# Mutating a nanobody against a DUF1659 protein

The target is a DUF1659 domain-containing protein from Eubacteriales, and the binder is a nanobody.

Target sequence: MAVQAEVKSVKLQIKYLGEVVNGRQTYITKTYNRVKPNAQNQDIYDVGKIIAGLQTNPLYGISKSEDSGLSEA

Starting nanobody: QVQLVESGGGLVQAGGSLRLSCAASGYISHLIFMGWYRQAPGKERELVAGINFIFRDTYYADSVKGRFTISRDNAKNTVYLQMNSLKPEDTAVYYCAAPDEEREEDFYWGQGTQVTVSS

The predicted pose of the binder on its target:
């Protein structure tokens, strides 16, 4: 029996630096749900960079979050 | 752990220049970001310039654009802030900072270096 994975959802997450509050660096995270499961990583990254360029907070990170179901075939 | 050591602060006349250095040591193989912050009395620290090592891009606050330049010496794990055309309102303690990889919500901060710009 082989365990297999099926992608259930893909999200694009963009993290920015917010203002410093009480001596601690804060963050602003924007999450974009319902990214097509077969979207290419380069396209996801390019879209993330474009979105980041439309606002003024410093870009900290771009990530893809992938949720998959595991089952026996 | 990351250790940050700033240098290069001092007293300078308006219109002058200073170059700040921030040397990073310790567990530095995975640094994502390093930034220069400044803090004037009674105010919160503000990011004035930053460099993101993943995206290879830079950030500048509007108040310093065209006057300040952040740069990196990859071989020395050192980040510089070239400050030109200095103004009295640039007077502050300048801090170098980088993220704490083990505590995602925190930054390591240097001890700061005073920059004083006289008229």
């Amino acid at each position: 029996m082989a365990v297999q994975a099926e992608v259930k959802s893909v999200k694009l997450q963009i993290k920015y630096l917010g203002e410093v509050v009480n001596g601690r660096q804060t963050y602003i995270t924007k999450t974009y749900n319902r990214v097509k499961p077969n979207a290419q990583n380069q396209d996801i990254y390019d879209v993330g960079k474009i979105i980041a360029g439309l606002q003024t907070n410093p870009l900290y990170g771009i990530s893809k979050s992938e949720d998959s179901g595991l089952s026996e075939a | 752990q990351v250790q940050l050591v700033e240098s290069g602060g001092g007293l300078v006349q308006a219109g002058g220049s200073l170059r700040l250095s921030c040397a990073a040591s310790g567990y530095i193989s995975h640094l994502i970001f390093m930034g220069w912050y400044r803090q004037a009395p009674g105010k919160e620290r503000e990011l004035v310039a930053g460099i993101n090592f993943i995206f290879r891009d830079t950030y500048y606050a509007d108040s310093v654009k065209g006057r300040f330049t952040i740069s990196r010496d990859n071989a020395k794990n050192t980040v510089y802030l070239q400050m030109n055309s200095l103004k009295p309102e640039d007077t502050a303690v300048y801090y170098c900072a980088a993220p704490d990889e083990e505590r995602e919500e925190d930054f390591y901060w240097g001890q700061g270096t005073q920059v004083t710009v006289s008229s």

The site consists largely of strands and loops. On the target, one portion includes Lys15, Leu17 and the stretch from Val20 to Tyr27. Another runs from Thr56 to Ile62, joined by the helical residues Tyr45 and Lys49. The nanobody meets this surface with its three variable loops, CDR1 to CDR3, and with part of its framework. Residues are numbered sequentially along each chain.

Every structure and every change in binding described here is computed, and none is measured. Each round mutates the best design so far, called the reference, and is judged against it.

## Proline 99 to isoleucine, arginine 103 to tryptophan

The first round changes proline 99 to isoleucine and arginine 103 to tryptophan, both in CDR3, and predicted binding is far weaker. Ile99 touches the target's Tyr60 as proline does, and neither residue at 103 holds a lasting contact. Nearby, the binder's Glu104 and Asp106 lose their salt bridges to target Lys15 and Arg24, although Glu105 takes over the former. The loop may be disturbed, but neither mutation can be singled out. The starting design remains the reference.

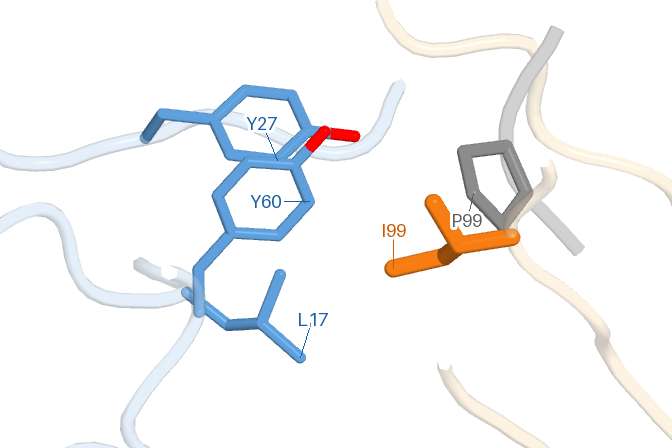
Proline 99 to isoleucine, with the old side chain gray, the new one orange, and target Leu17, Tyr27 and Tyr60 blue. Throughout, dashed lines are the polar contacts of just the one model drawn; a bond that most other predictions lack is treated as absent in the text.

## Aspartate 106 to glutamine

Changing aspartate 106 to glutamine leaves computed binding about level. The neutral amide gives up this CDR3 position's salt bridge with target Arg24 and finds no steady replacement, which suggests that the ion pair contributes little. The reference keeps aspartate.

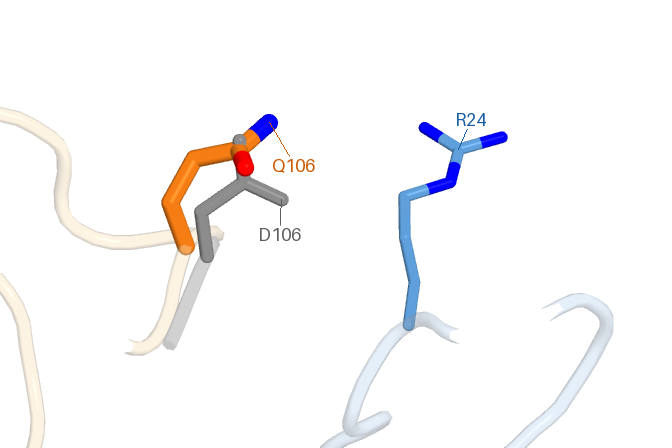
Aspartate 106 to glutamine, shown with target Arg24.

## Arginine 103 to asparagine

The mutation of arginine 103 to asparagine makes little difference to predicted binding and is not kept. Neither side chain engages the target consistently. The neighbouring Glu104 picks up contacts with target Tyr27 and Tyr60, including a hydrogen bond to the latter, without evident benefit.

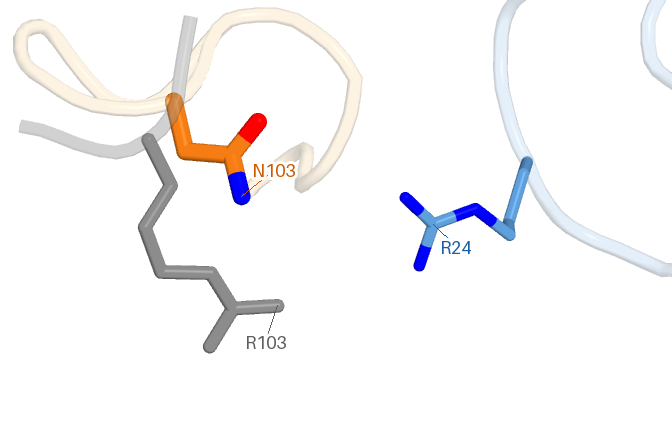
Arginine 103 to asparagine, with the target's Arg24 in view.

## Phenylalanine 107 to tryptophan

Mutating phenylalanine 107 to tryptophan gives a better predicted binder. In CDR3, phenylalanine lies against the target's strand residues Gln25 and Tyr27. The larger indole keeps both, reaches Leu17 and adds a hydrogen bond to Tyr27, against which the binder's Glu104 now also rests. A broader ring that can donate a hydrogen bond plausibly suits this partly polar patch. Trp107 enters the reference.

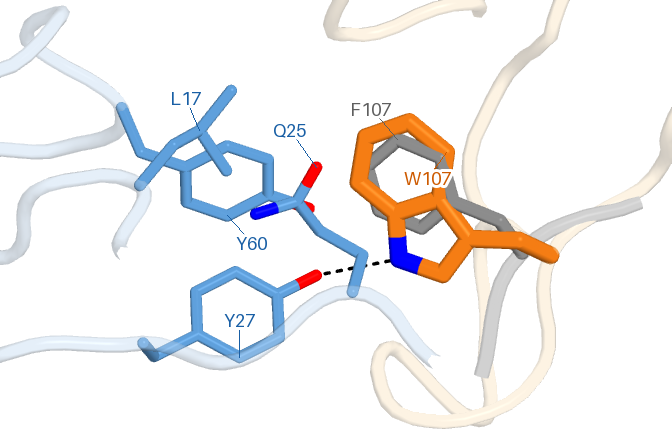
Phenylalanine 107 to tryptophan, among target Leu17, Gln25, Tyr27 and Tyr60.

## Asparagine 52 to tyrosine, glutamate 104 to valine

When asparagine 52 to tyrosine is combined with glutamate 104 to valine, computed binding goes down sharply. In the reference, Asn52 of CDR2 hydrogen-bonds to the backbone of target Leu59 and Tyr60, while Glu104 pairs with target Lys15 and contacts Tyr27. The mutant cannot be placed reliably on the target, so its contacts offer no explanation. Both mutations are dropped.

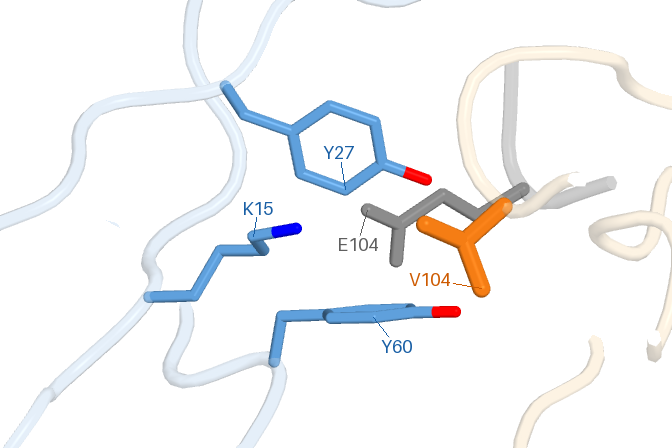
Glutamate 104 to valine, drawn with target Lys15, Tyr27 and Tyr60.

## Tyrosine 59 to tryptophan, glutamate 101 to proline

This round pairs tyrosine 59 to tryptophan with glutamate 101 to proline, and predicted binding is stronger. Trp59 in CDR2 preserves the tyrosine's contact with target Pro58, a familiar pairing of aromatic and proline rings, and adds a hydrogen bond to the backbone of Thr56. Position 101 has no regular partner on the target before or after, though proline might stiffen CDR3. Either mutation could account for the gain, and both are carried forward.

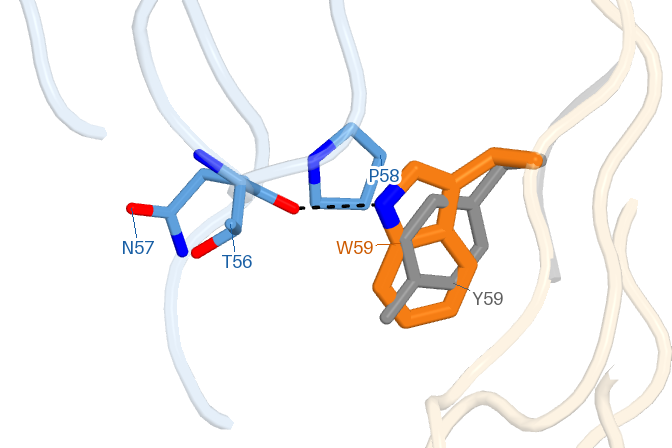
Tyrosine 59 to tryptophan, beside target Thr56, Asn57 and Pro58.

## Aspartate 57 to asparagine, proline 99 to leucine

Together, aspartate 57 to asparagine and proline 99 to leucine make a much poorer predicted binder, so neither is retained. Neutralising position 57 in CDR2 removes a salt bridge to target Lys49. Leu99 still meets target Tyr60, but the binder's Phe33 no longer does, and packing on target Gln25 and Lys15 also suffers. Both replacements of Pro99 accompany large losses, hinting at a structural role, although each comes with a second mutation.

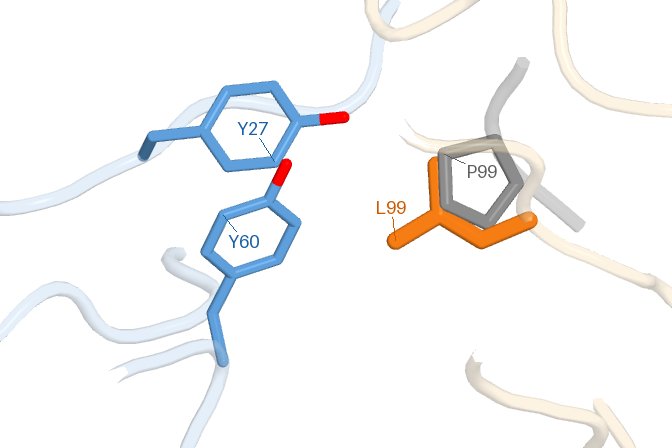
Proline 99 to leucine, with target Tyr27 and Tyr60.

## Isoleucine 32 to valine, glutamate 104 to methionine

After isoleucine 32 to valine and glutamate 104 to methionine, predicted binding is essentially unchanged. Val32 in CDR1 still reaches target Tyr60. Met104 forfeits the salt bridge but keeps the glutamate's packing against target Lys15, Tyr27 and Tyr60, along with its backbone hydrogen bond to Tyr27. Charge at 104 therefore seems dispensable, though a new bond from the backbone of Glu105 to target Arg24 may compensate. The reference stands.

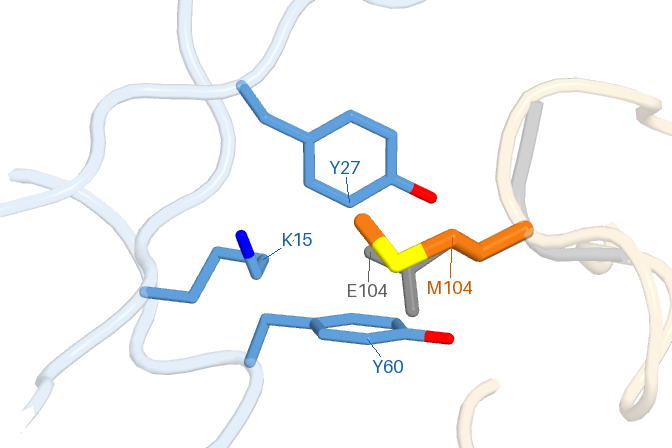
Glutamate 104 to methionine, alongside target Lys15, Tyr27 and Tyr60.

## Phenylalanine 33 to tyrosine

Taking phenylalanine 33 to tyrosine yields a comparable predicted binder. Either ring at this CDR1 position sits against target Leu17 and Tyr60, and the added hydroxyl finds no hydrogen-bond partner there. The binder's Glu105 again gains its backbone bond to target Arg24. Phenylalanine stays.

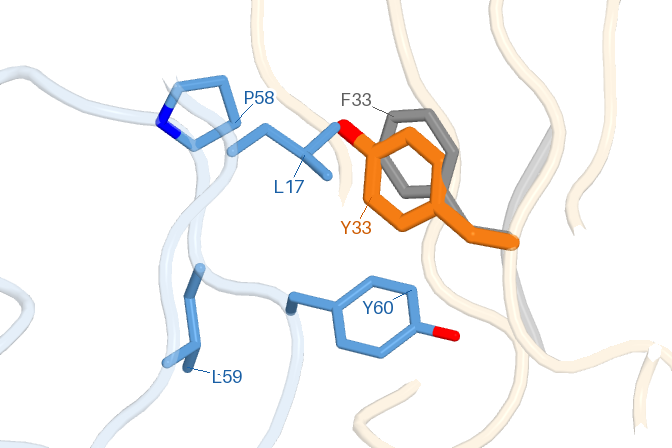
Phenylalanine 33 to tyrosine, near target Leu17, Pro58, Leu59 and Tyr60.

## Aspartate 57 to phenylalanine

On changing aspartate 57 to phenylalanine, computed binding goes down. The salt bridge with target Lys49 gives way to packing against Lys49 and Leu59, while the binder's Glu104 loses its packing on target Lys15 and Tyr27. Extra contacts form with target Tyr60 but apparently do not compensate. A small acid may suit the lysine's surroundings better than a nonpolar ring, and Asp57 remains.

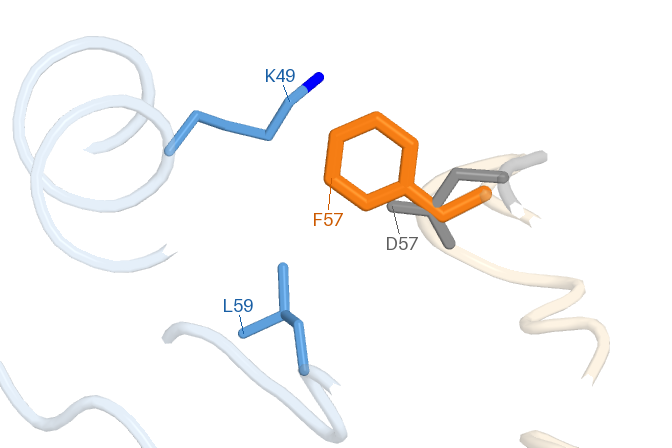
Aspartate 57 to phenylalanine, next to target Lys49 and Leu59.

## Phenylalanine 55 to valine

With the mutation of phenylalanine 55 to valine, predicted binding is stronger. This CDR2 phenylalanine spans target Tyr45, Lys49, Leu59, Gly61 and Ile62. Valine nestles against only Tyr45 and Leu59, and its backbone forms a hydrogen bond with Lys49. The smaller side chain may let the loop settle more comfortably against the helix, so that fit outweighs reach. Val55 joins the reference.

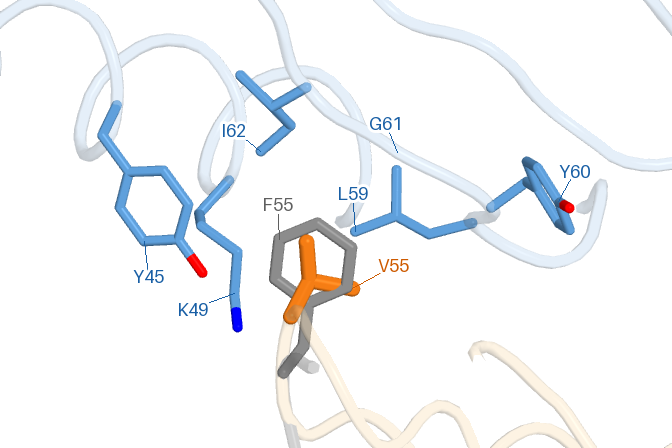
Phenylalanine 55 to valine, with target Tyr45, Lys49 and Leu59 through Ile62.

## Valine 55 to tyrosine

Changing valine 55 to tyrosine produces a poorer predicted binder. The ring regains target Gly61 and Ile62 and hydrogen-bonds to the Ile62 backbone. The binder's Asp57 also recovers a salt bridge to target Lys49 that the valine design lacks, but the backbone bond from position 55 to that lysine disappears. Both aromatic residues trail valine despite touching more of the target, which supports a preference for compactness. Valine is retained.

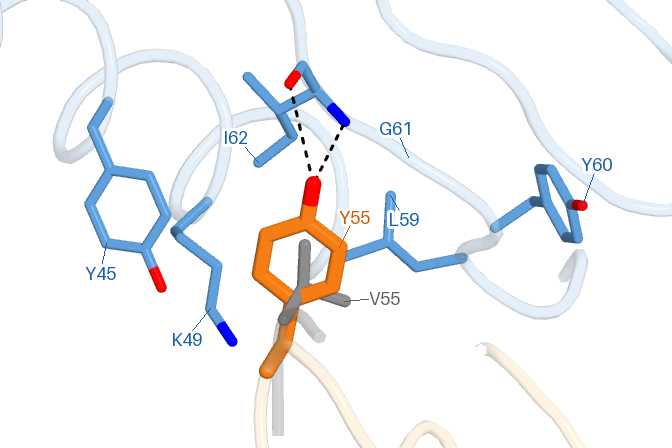
Valine 55 to tyrosine, shown with target Tyr45, Lys49 and Leu59 through Ile62.

## Phenylalanine 33 to alanine, tryptophan 107 to glutamine

Phenylalanine 33 to alanine is tried with tryptophan 107 to glutamine, and computed binding goes down steeply. Ala33 loses hold of target Leu17 and Tyr60. Gln107 touches and hydrogen-bonds to target Gln25 but leaves Leu17 and Tyr27. The framework's Glu44 also lets go of target Val20, Asn22 and Gly23. Removing both rings from Leu17 is a plausible cause, though their shares cannot be separated. The pair is discarded.

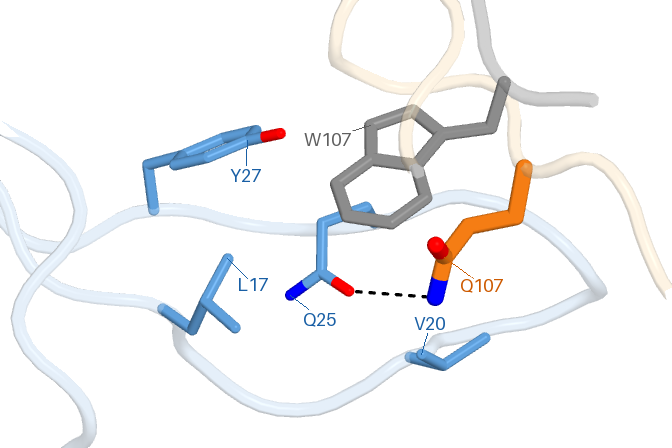
Tryptophan 107 to glutamine, among target Leu17, Val20, Gln25 and Tyr27.

## Isoleucine 32 to tryptophan

Mutating isoleucine 32 to tryptophan makes predicted binding weaker. Both side chains lie against target Tyr60 and the larger one gains no further partner, so the contacts do not explain the loss. The reference keeps isoleucine.

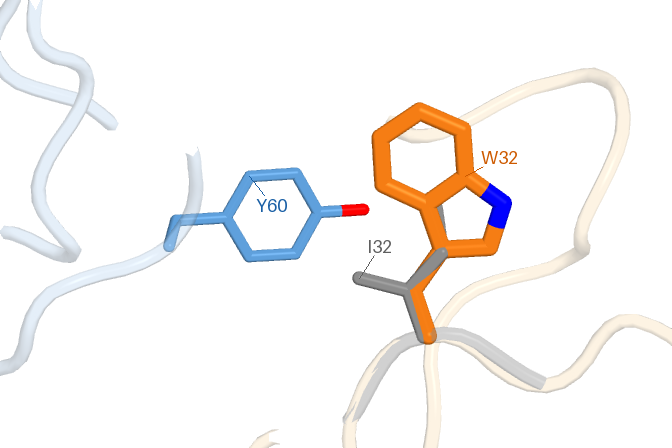
Isoleucine 32 to tryptophan, beside target Tyr60.

## Isoleucine 54 to tryptophan, tryptophan 107 to leucine

With isoleucine 54 to tryptophan and tryptophan 107 to leucine, computed binding holds roughly steady. Either residue at 54 in CDR2 only grazes target Tyr45. Leu107 keeps target Gln25 and exchanges Leu17 and Tyr27 for Val20. The binder's Glu44 again loses contacts, while its Phe33, Val55 and Glu104 gain new ones with target Pro58, Tyr45 and Tyr60, respectively. These shifts may offset one another, and tryptophan at 107 appears replaceable in this combination. Neither mutation is adopted.

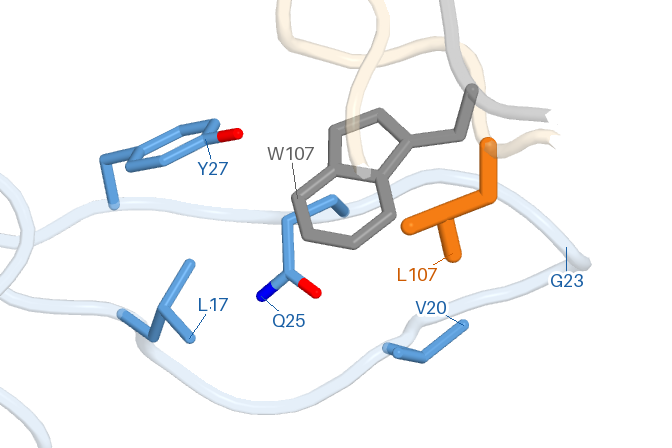
Tryptophan 107 to leucine, with target Leu17, Val20, Gly23, Gln25 and Tyr27.

## Asparagine 52 to aspartate

For asparagine 52 to aspartate, predicted binding is much weaker. The hydrogen bonds to the backbone of target Leu59 and Tyr60 vanish, leaving simple contact with Leu59. The nanobody shifts, forming some new contacts while its Phe33, Glu44 and Leu47 part from target Tyr60, Val20 and Pro58, respectively. Aspartate has nearly the shape of asparagine, so the likely cause is the exchange of an amide hydrogen-bond donor for a negative charge. Asn52 stays.

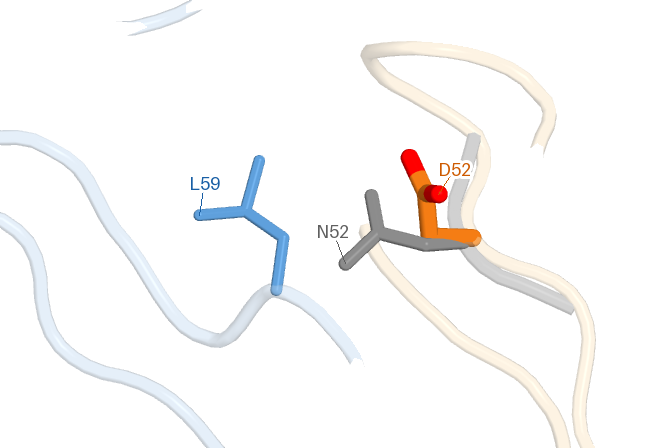
Asparagine 52 to aspartate near target Leu59, with the old binder laid onto the new pose.

## Tryptophan 59 to glutamine

The change of tryptophan 59 to glutamine sends computed binding down and is not kept. Glutamine still touches target Pro58 but lacks the hydrogen bond to the Thr56 backbone. Since the binder's Pro101 is present in both designs, this comparison isolates the advantage of tryptophan over glutamine, which probably lies in that bond, the broad ring, or both.

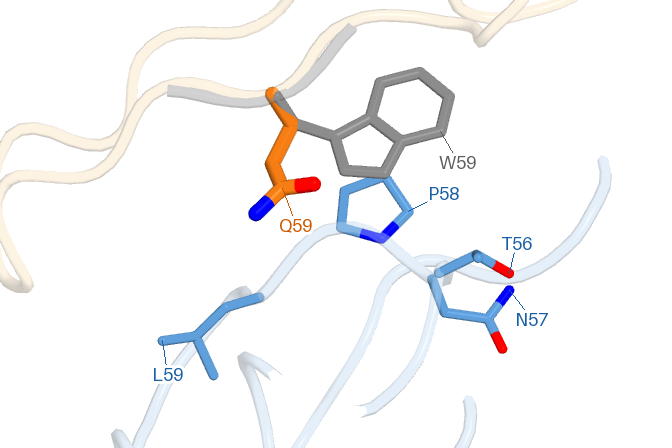
Tryptophan 59 to glutamine, along target Thr56, Asn57, Pro58 and Leu59.

## The final design

The best design carries phenylalanine 55 to valine, tyrosine 59 to tryptophan, glutamate 101 to proline and phenylalanine 107 to tryptophan. It is a far better predicted binder than the starting nanobody, and its interface is modelled with confidence.

Final nanobody: QVQLVESGGGLVQAGGSLRLSCAASGYISHLIFMGWYRQAPGKERELVAGINFIVRDTWYADSVKGRFTISRDNAKNTVYLQMNSLKPEDTAVYYCAAPDPEREEDWYWGQGTQVTVSS

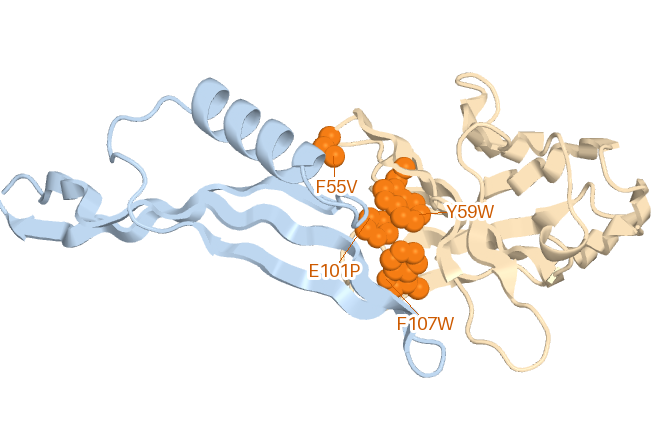
The whole final complex, with the target pale blue, the binder pale orange and the side chains that differ from the start as orange spheres.

## What this target wants from a binder

The predictions favor nonpolar cover for the target's Leu17 and Tyr60, supplied by the binder's Ile32, Phe33, Pro99 and Trp107. Tyrosine serves about equally at 33. Tryptophan improves on phenylalanine at 107, although leucine is tolerated there alongside Trp54. From the framework, Tyr37 and Glu44 hold the target's stretch from Val20 to Gln25 and Leu47 meets Pro58, but these positions are untested.

In CDR2, the predictions favor an amide at 52 and an indole at 59, both hydrogen-bonded to the target's backbone, with a compact valine at 55 beside the helix. Salt bridges from CDR3 appear less important: the one at 106 can go, and position 104 seems to manage with a long neutral side chain that preserves its packing.

The changes to avoid, by these predictions, are aspartate at 52, aromatic rings at 55, phenylalanine at 57, tryptophan at 32, glutamine at 59, and the loss of both rings at 33 and 107. Replacing Pro99 also looks risky, though that evidence comes only from paired mutations.